Supplementary Note: Sequential mutation of a 68-residue minibinder against a BMC domain-containing protein

The target is a BMC domain-containing protein from Bacillaceae.

Target sequence: MKKHTYALGMVETIGFPAMVAAADAAAKAADVMVTTYQKADSGIVTIYIIGDVASVKSAVDVGTDTAKIVGQHRHSHVIPRPDENVIQMLFPQLTEENEKPSSQEVQESSTQEKNNRDLNKKNLQELREIAHSLEHFPLSPDEIAKTKKEELIQVIVKFQTGKGGDK

Starting binder sequence: SSYRERELERMERELEATIRHARRLMRRLKRQGYNPEFYEEVREGLEISEMLLRIVRRMLREVRRENN

Modelled complex:
Amino acid sequence: MKKHTYALGMVETIGFPAMVAAADAAAKAADVMVTTYQKADSGIVTIYIIGDVASVKSAVDVGTDTAKIVGQHRHSHVIPRPDENVIQMLFPQLTEENEKPSSQEVQESSTQEKNNRDLNKKNLQELREIAHSLEHFPLSPDEIAKTKKEELIQVIVKFQTGKGGDK
Amino acid sequence: SSYRERELERMERELEATIRHARRLMRRLKRQGYNPEFYEEVREGLEISEMLLRIVRRMLREVRRENN
Repeated sequence: MKKHTYALGMVETIGFPAMVAAADAAAKAADVMVTTYQKADSGIVTIYIIGDVASVKSAVDVGTDTAKIVGQHRHSHVIPRPDENVIQMLFPQLTEENEKPSSQEVQESSTQEKNNRDLNKKNLQELREIAHSLEHFPLSPDEIAKTKKEELIQVIVKFQTGKGGDK
Repeated sequence: SSYRERELERMERELEATIRHARRLMRRLKRQGYNPEFYEEVREGLEISEMLLRIVRRMLREVRRENN
């Protein structure tokens, strides 16, 4: 989904059973995407739902009803026209293909540290796929298969940083 | 004892439903280009729920054997 007349739904629950039941039911009920943004203290979890307004309203209704059956629903809400920055924060995957470089910010000295954090979140198989996709990567496929996760991350980061130093 | 059995049966049903929902949600998240943090959170909760279900089922077998 690229263009933009998304609505944003929210279903707030307590605990894993109510959260996962509400998310599963909402995702089944309509053509929507579902995520969370933050872990809440005390077991409170908010599910965020995005899609067209009719789909989001239907998904929130079903998710809310499901959460109430489990008995741990707190609050639900639909924002028919949420701020695009809120959408980008909650669902960055929706804006990545269409986002222009002009919205980039000057994050000059922290770029390498951000790359480390993103790579650390990936499992070893994903890291190997990244390494295989890089042209002129210094490790052979056999070496990639033998390299530990932490080492592979460092080689990827060094390769990407050194490549930027060509000019 | 039938009170304890009824409580364990309630726990079993709740865990089974949670596990079913978590597994379905994980499949949908994979299809949709999922947020890895959300997927991992669901995965961790699923593992805990599966362990608890095994414990509850073991306790149910013990209670039912004592009553039969």

All structures and outcomes below are computed, not measured, so every statement about binding is a prediction drawn from models.

1. The first design carries L52D. In the starting binder, Leu52 lies on helix 2 and has no steady contact with the target. The mutation is predicted to improve binding, and the design becomes the parent. Asp52 does not touch the target either. Elsewhere, binder Glu41 gains a hydrogen bond to target Thr36, while binder Arg28 no longer packs against target Lys28. The contacts at position 52 do not explain the gain.

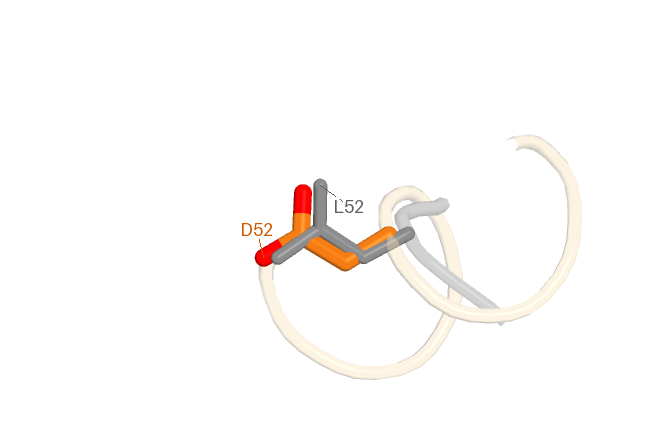
Close-up of L52D, with the old side chain in gray and the new one in orange; target residues are blue in these views, though none lies close enough to be drawn here. Dashes in these pictures mark polar contacts in a single prediction; the text goes by what most predictions agree on, which may be fewer bonds.

2. The next design combines R24S + L25T + F38L. In the parent, Arg24 on helix 1 forms a salt bridge with target Asp24 and sits near the like charge of target Lys28. Leu25, its neighbor, packs against target Val20, Ala23 and Asp24. Phe38 on helix 2 covers target Met19, Val34, Thr35 and Thr36. Predicted binding is far weaker, and the parent is kept. The model no longer places the binder with confidence, so no new contacts can be read. A plausible reason is the loss of nonpolar and aromatic surface, although the three mutations are not separated.

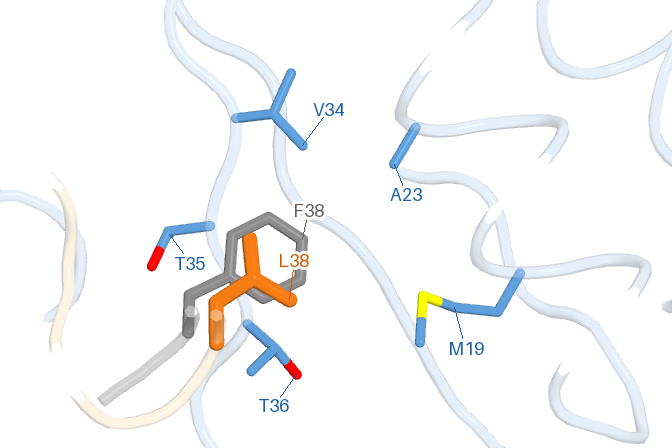
Close-up of F38L, with target Met19, Ala23, Val34, Thr35 and Thr36.

3. This design tests Y34V alone. Tyr34 sits in the loop between the helices, where it packs against target Met33 and its side chain hydrogen-bonds to the backbone of target Val34. The design ranks about level with the parent, which is retained. Val34 of the binder makes only slight contact with target Met33 and Gln93, and two hydrogen bonds elsewhere disappear: binder Asn35 to target Thr35, and binder Glu41 to target Thr36. The near-unchanged result suggests that the tyrosine's contacts contribute little overall.

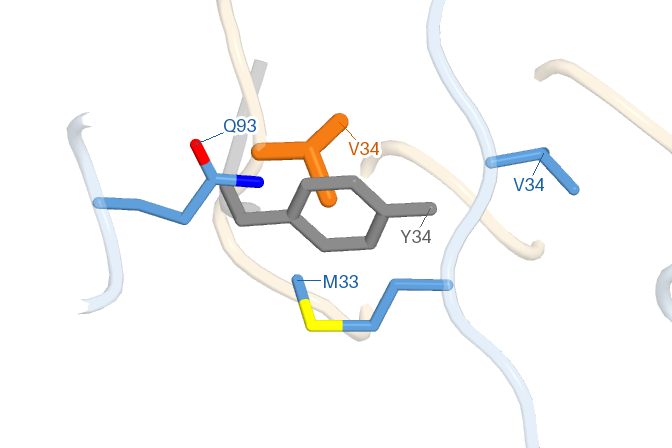
Close-up of Y34V, with target Met33, Val34 and Gln93.

4. Here the combination is R24I + L25T + F38L. The parent residues are those described for design 2: Arg24 pairs with target Asp24, Leu25 packs against target Val20, Ala23 and Asp24, and Phe38 covers target Met19, Val34, Thr35 and Thr36. The calculation strongly disfavors this design, and the parent stands. Again there is no reliable placement from which to read contacts. Since serine and isoleucine at position 24 give similarly poor results, the shared L25T + F38L pair is the likelier source of the loss, though neither member is isolated.

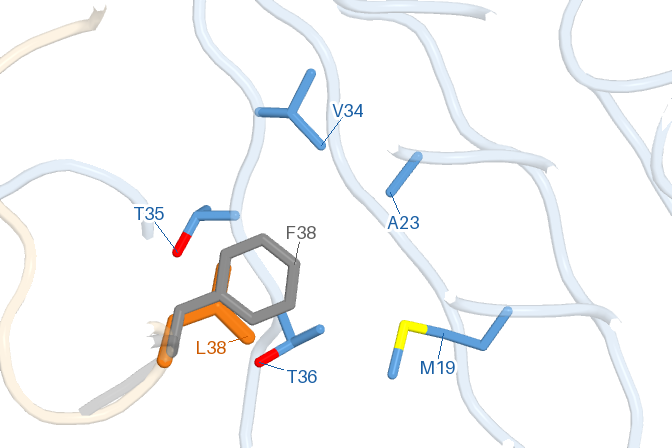
Close-up of F38L, with the variant laid onto the earlier design's pose, and target Met19, Ala23, Val34, Thr35 and Thr36.

5. This design joins T18F + A22Y, one helical turn apart on helix 1. Thr18 packs against target Phe16 and Pro17, and Ala22 also rests on target Phe16. The design ranks lower than the parent, which is kept. Phe18 now packs against target Pro17 and Val70, and Tyr22 against target Phe16 and Val20, but the whole pose shifts. Binder His21 loses its packing on target Val20, and Glu41 loses its hydrogen bond to target Thr36. The likely reason is size: two large aromatic rings may not fit here without displacing the binder.

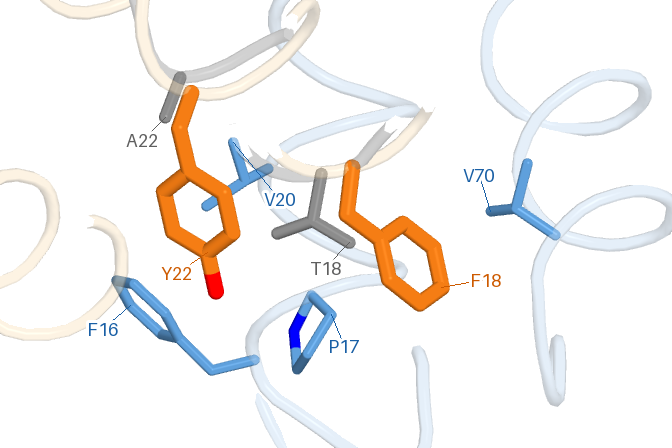
Close-up of T18F + A22Y, with target Phe16, Pro17, Val20 and Val70.

6. Three helix 1 positions change together in T18L + A22K + L25N. In the parent, Thr18 touches target Phe16 and Pro17, Ala22 touches target Phe16, and Leu25 packs against target Val20, Ala23 and Asp24. The modelled interaction gets much weaker, and the parent remains. No dependable pose is available to show what the new residues do. One probable factor is that polar Asn25 replaces a nonpolar side chain in a largely nonpolar contact, but the mutations cannot be told apart.

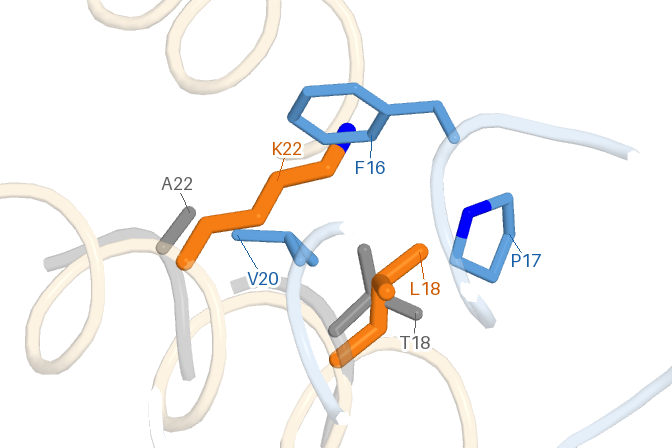
Close-up of T18L + A22K, with the variant laid onto the earlier design's pose, and target Phe16, Pro17 and Val20.

7. H21E is a single mutation on helix 1. His21 packs against target Val20, Ala21 and Asp24, and hydrogen-bonds to target Asp24. Predicted binding is weaker, so the parent does not change. The contacts of Glu21 cannot be read, because the model is not confident of the pose. Charge offers a likely reason: glutamate would bring a second negative group toward target Asp24.

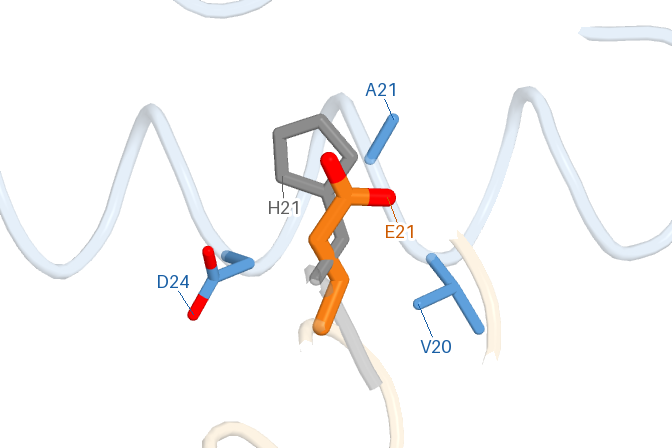
Close-up of H21E, with target Val20, Ala21 and Asp24.

8. This design pairs Y34N + I48V. Tyr34 has the loop contacts given for design 3, with target Met33 and the backbone of target Val34; Ile48, on helix 2, has no steady contact with the target. The pair is favored by the calculation, and both mutations pass into the new parent. Asn34 packs against target Met33 and Gln93, while Val48 still makes no steady contact. Asparagine may suit the polar side chain of target Gln93, but the gain cannot be assigned to either mutation.

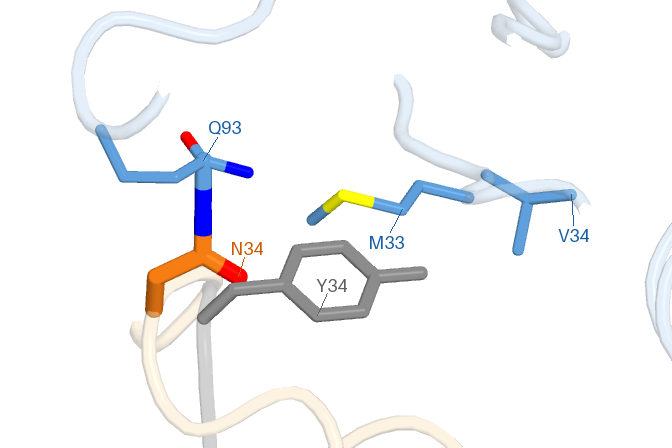
Close-up of Y34N, with target Met33, Val34 and Gln93.

9. The combination here is H21R + R28K + N34I. His21 packs against target Val20, Ala21 and Asp24, with a hydrogen bond to target Asp24. Arg28 packs against target Ala27 and hydrogen-bonds to its backbone. Asn34 lies on target Met33 and Gln93. The design ranks higher, and all three mutations are carried forward. Arg21 packs against target Ala21 and Asp24, Lys28 keeps target Ala27 and hydrogen-bonds to the backbone of target Val32, and Ile34 adds target Phe91 to its contacts. Binder Val42 also comes to pack against target Phe16. A positive charge near target Asp24 is a reasonable contributor, though the three effects are not separated.

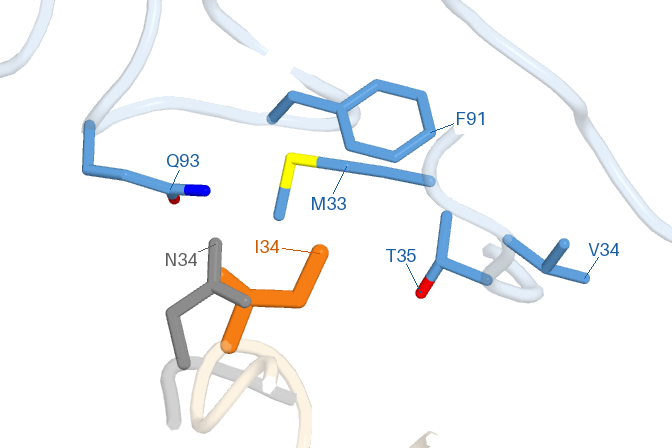
Close-up of N34I, with target Met33, Val34, Thr35, Phe91 and Gln93.

10. This design carries A22S + G45M + S49T. All three parent residues are near target Phe16: Ala22 packs against it from helix 1, while Gly45 and Ser49 on helix 2 only graze it. The mutations are predicted to impair binding severely, and the parent is unchanged. Met45 packs against target Phe16, Ser22 and Thr49 make slight contacts, and binder Glu41 gains packing on target Lys39. The added contacts do not explain the loss; the extra bulk at position 45 is one possible cause.

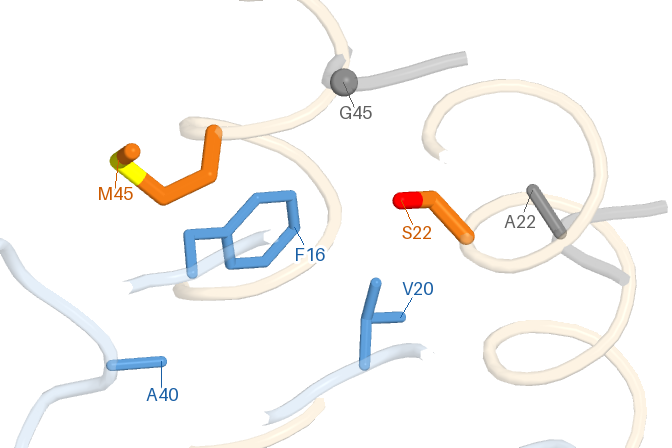
Close-up of A22S + G45M, with target Phe16, Val20 and Ala40.

11. A22S + G45M are now tested without S49T. As before, Ala22 packs against target Phe16 and Gly45 sits at its edge. Predicted binding is again far weaker than for the parent, which is kept. Ser22 grazes target Phe16 and Val20, Met45 packs against target Phe16, and binder Arg21 gains packing on target Val20. Since the loss persists with Ser49 restored, S49T is not needed to produce it.

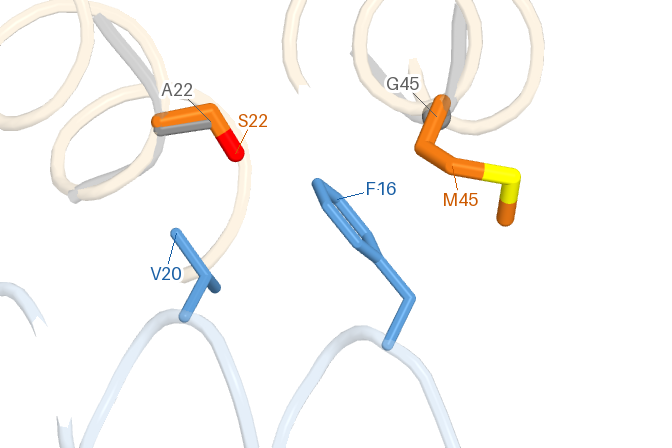
Close-up of A22S + G45M, with target Phe16 and Val20.

12. G45M is tested alone. Gly45 has only marginal contact with target Phe16. This single mutation is strongly disfavored by the calculation, and the parent holds. Met45 does pack against target Phe16, so the loss comes despite a larger contact. The likely reason is that the site has little room for a long side chain, and this result is enough to account for the two preceding ones.

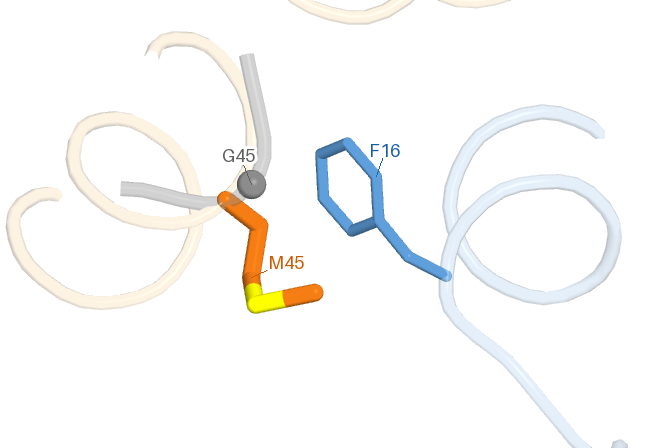
Close-up of G45M, with target Phe16.

13. The next combination is A22S + S49T + I55E. Ala22 packs against target Phe16, Ser49 grazes the same residue, and Ile55 on helix 2 has no steady target contact. The modelled interaction gets stronger, and all three mutations enter the parent. Ser22 lightly touches target Phe16 and Val20, Thr49 still only grazes target Phe16, and Glu55 makes no steady contact. Binder Asn35 now packs against target Thr35, whereas Leu25 loses target Val20 and Lys28 loses its hydrogen bond to the backbone of target Val32. These mixed changes do not explain the gain or single out a mutation.

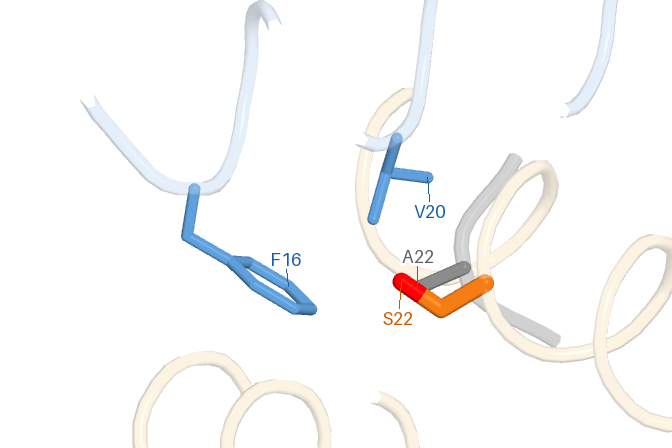
Close-up of A22S, with target Phe16 and Val20.

14. This design combines L25A + Q32F + F38L. Leu25 packs against target Ala23 and Asp24, the side chain of Gln32 at the end of helix 1 hydrogen-bonds to the backbone of target Val32, and Phe38 covers target Met19, Val34, Thr35 and Thr36. The design ranks far lower, and the parent stays in place. The pose is too uncertain to give contacts. Reduced nonpolar surface at positions 25 and 38 is a likely factor, in keeping with designs 2 and 4, but the separate contributions remain unknown.

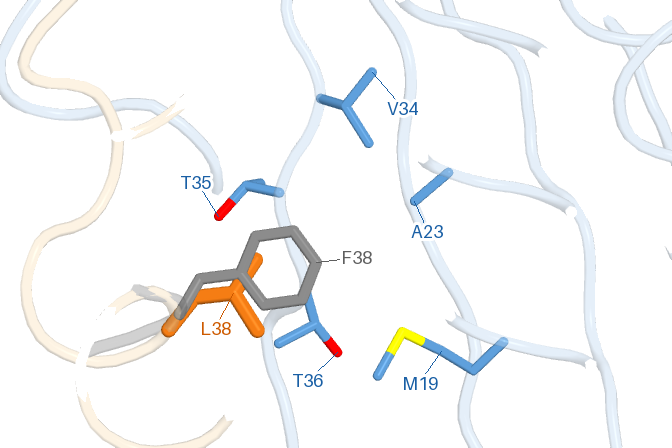
Close-up of F38L, with the variant laid onto the earlier design's pose, and target Met19, Ala23, Val34, Thr35 and Thr36.

15. Q32W + E41D are introduced together. Gln32 hydrogen-bonds to the backbone of target Val32, and Glu41 on helix 2 lightly touches target Phe16, Thr36 and Lys39. Predicted binding is stronger, and both mutations join the parent. Trp32 packs against target Ala27, Met33 and Val34, and Asp41 forms a salt bridge with target Lys39; binder Asn35 loses its packing on target Thr35. Aromatic surface against nonpolar residues and a pairing of opposite charges both plausibly help, in unknown proportion.

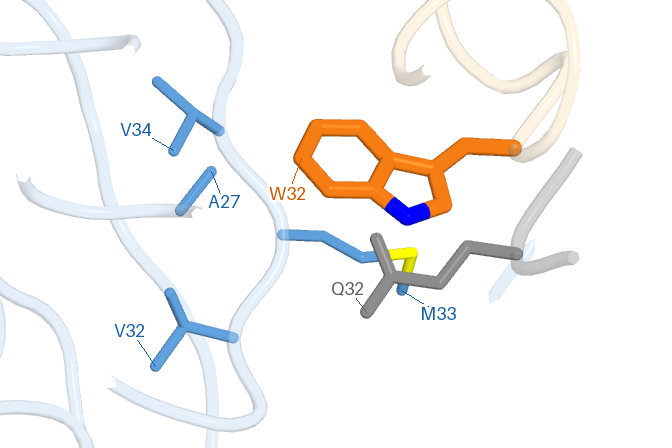
Close-up of Q32W, with target Ala27, Val32, Met33 and Val34.

16. This design carries R10A + R24F, both on helix 1. Arg10 has no steady target contact, while Arg24 forms a salt bridge with target Asp24 and lies near the like charge of target Lys28. The outcome is practically level with the parent, which is retained. Phe24 packs against target Lys28, Ala10 touches nothing steadily, and binder Lys28 loses its packing on target Ala27. Relief from the like charge may offset the lost salt bridge, although R10A changes at the same time.

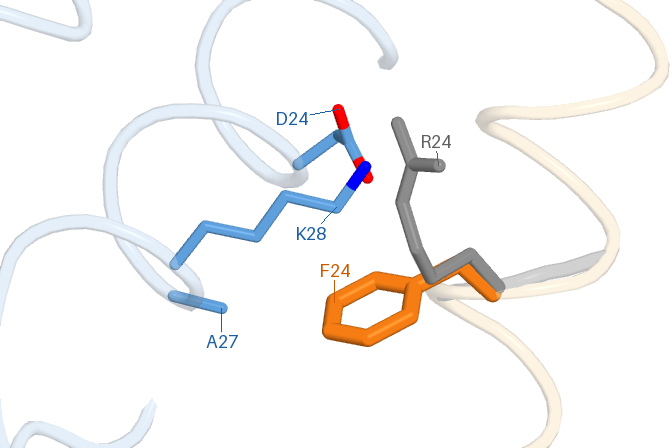
Close-up of R24F, with target Asp24, Ala27 and Lys28.

The best design is therefore number 15, which is predicted to bind far more strongly than the starting binder.

Final binder sequence: SSYRERELERMERELEATIRRSRRLMRKLKRWGINPEFYEDVREGLEVTEMDLREVRRMLREVRRENN

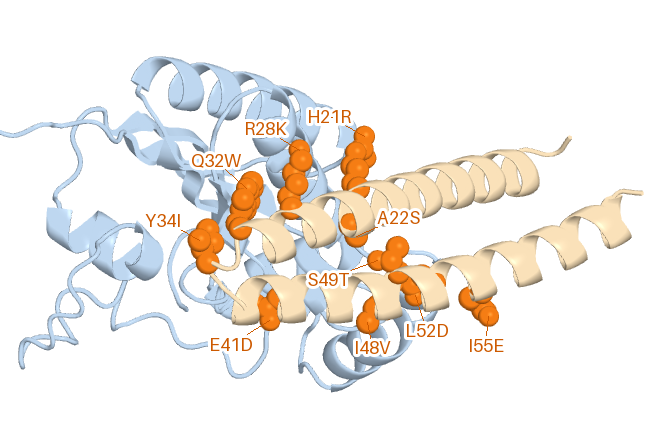
The whole final complex, with the target in pale blue, the binder in pale orange, and the side chains that differ from the start shown as orange spheres.

Taken together, the predictions favor a binder that lays nonpolar side chains on the target's nonpolar patches and places charge to match. Phe38 covers target Met19, Val34, Thr35 and Thr36, and Leu25 packs near target Ala23. Every design that alters Leu25 ranks far lower, as does every design with F38L, but neither position is ever changed alone. Trp32 is favored alongside Asp41, which pairs with target Lys39. Near target Asp24, position 21 appears to suit arginine, within a favored combination, and to reject glutamate, which fails alone. Position 24 is less strict, since arginine and phenylalanine rank about equally. Loop position 34 accepts several side chains, with isoleucine in the best design. Around target Phe16, small residues look safest: Gly45 should stay, because methionine alone is strongly disfavored, and bulky replacements at positions 18 and 22 appear only in designs that rank lower. Away from the contacts, L52D helps by itself for reasons the modelled interface does not show.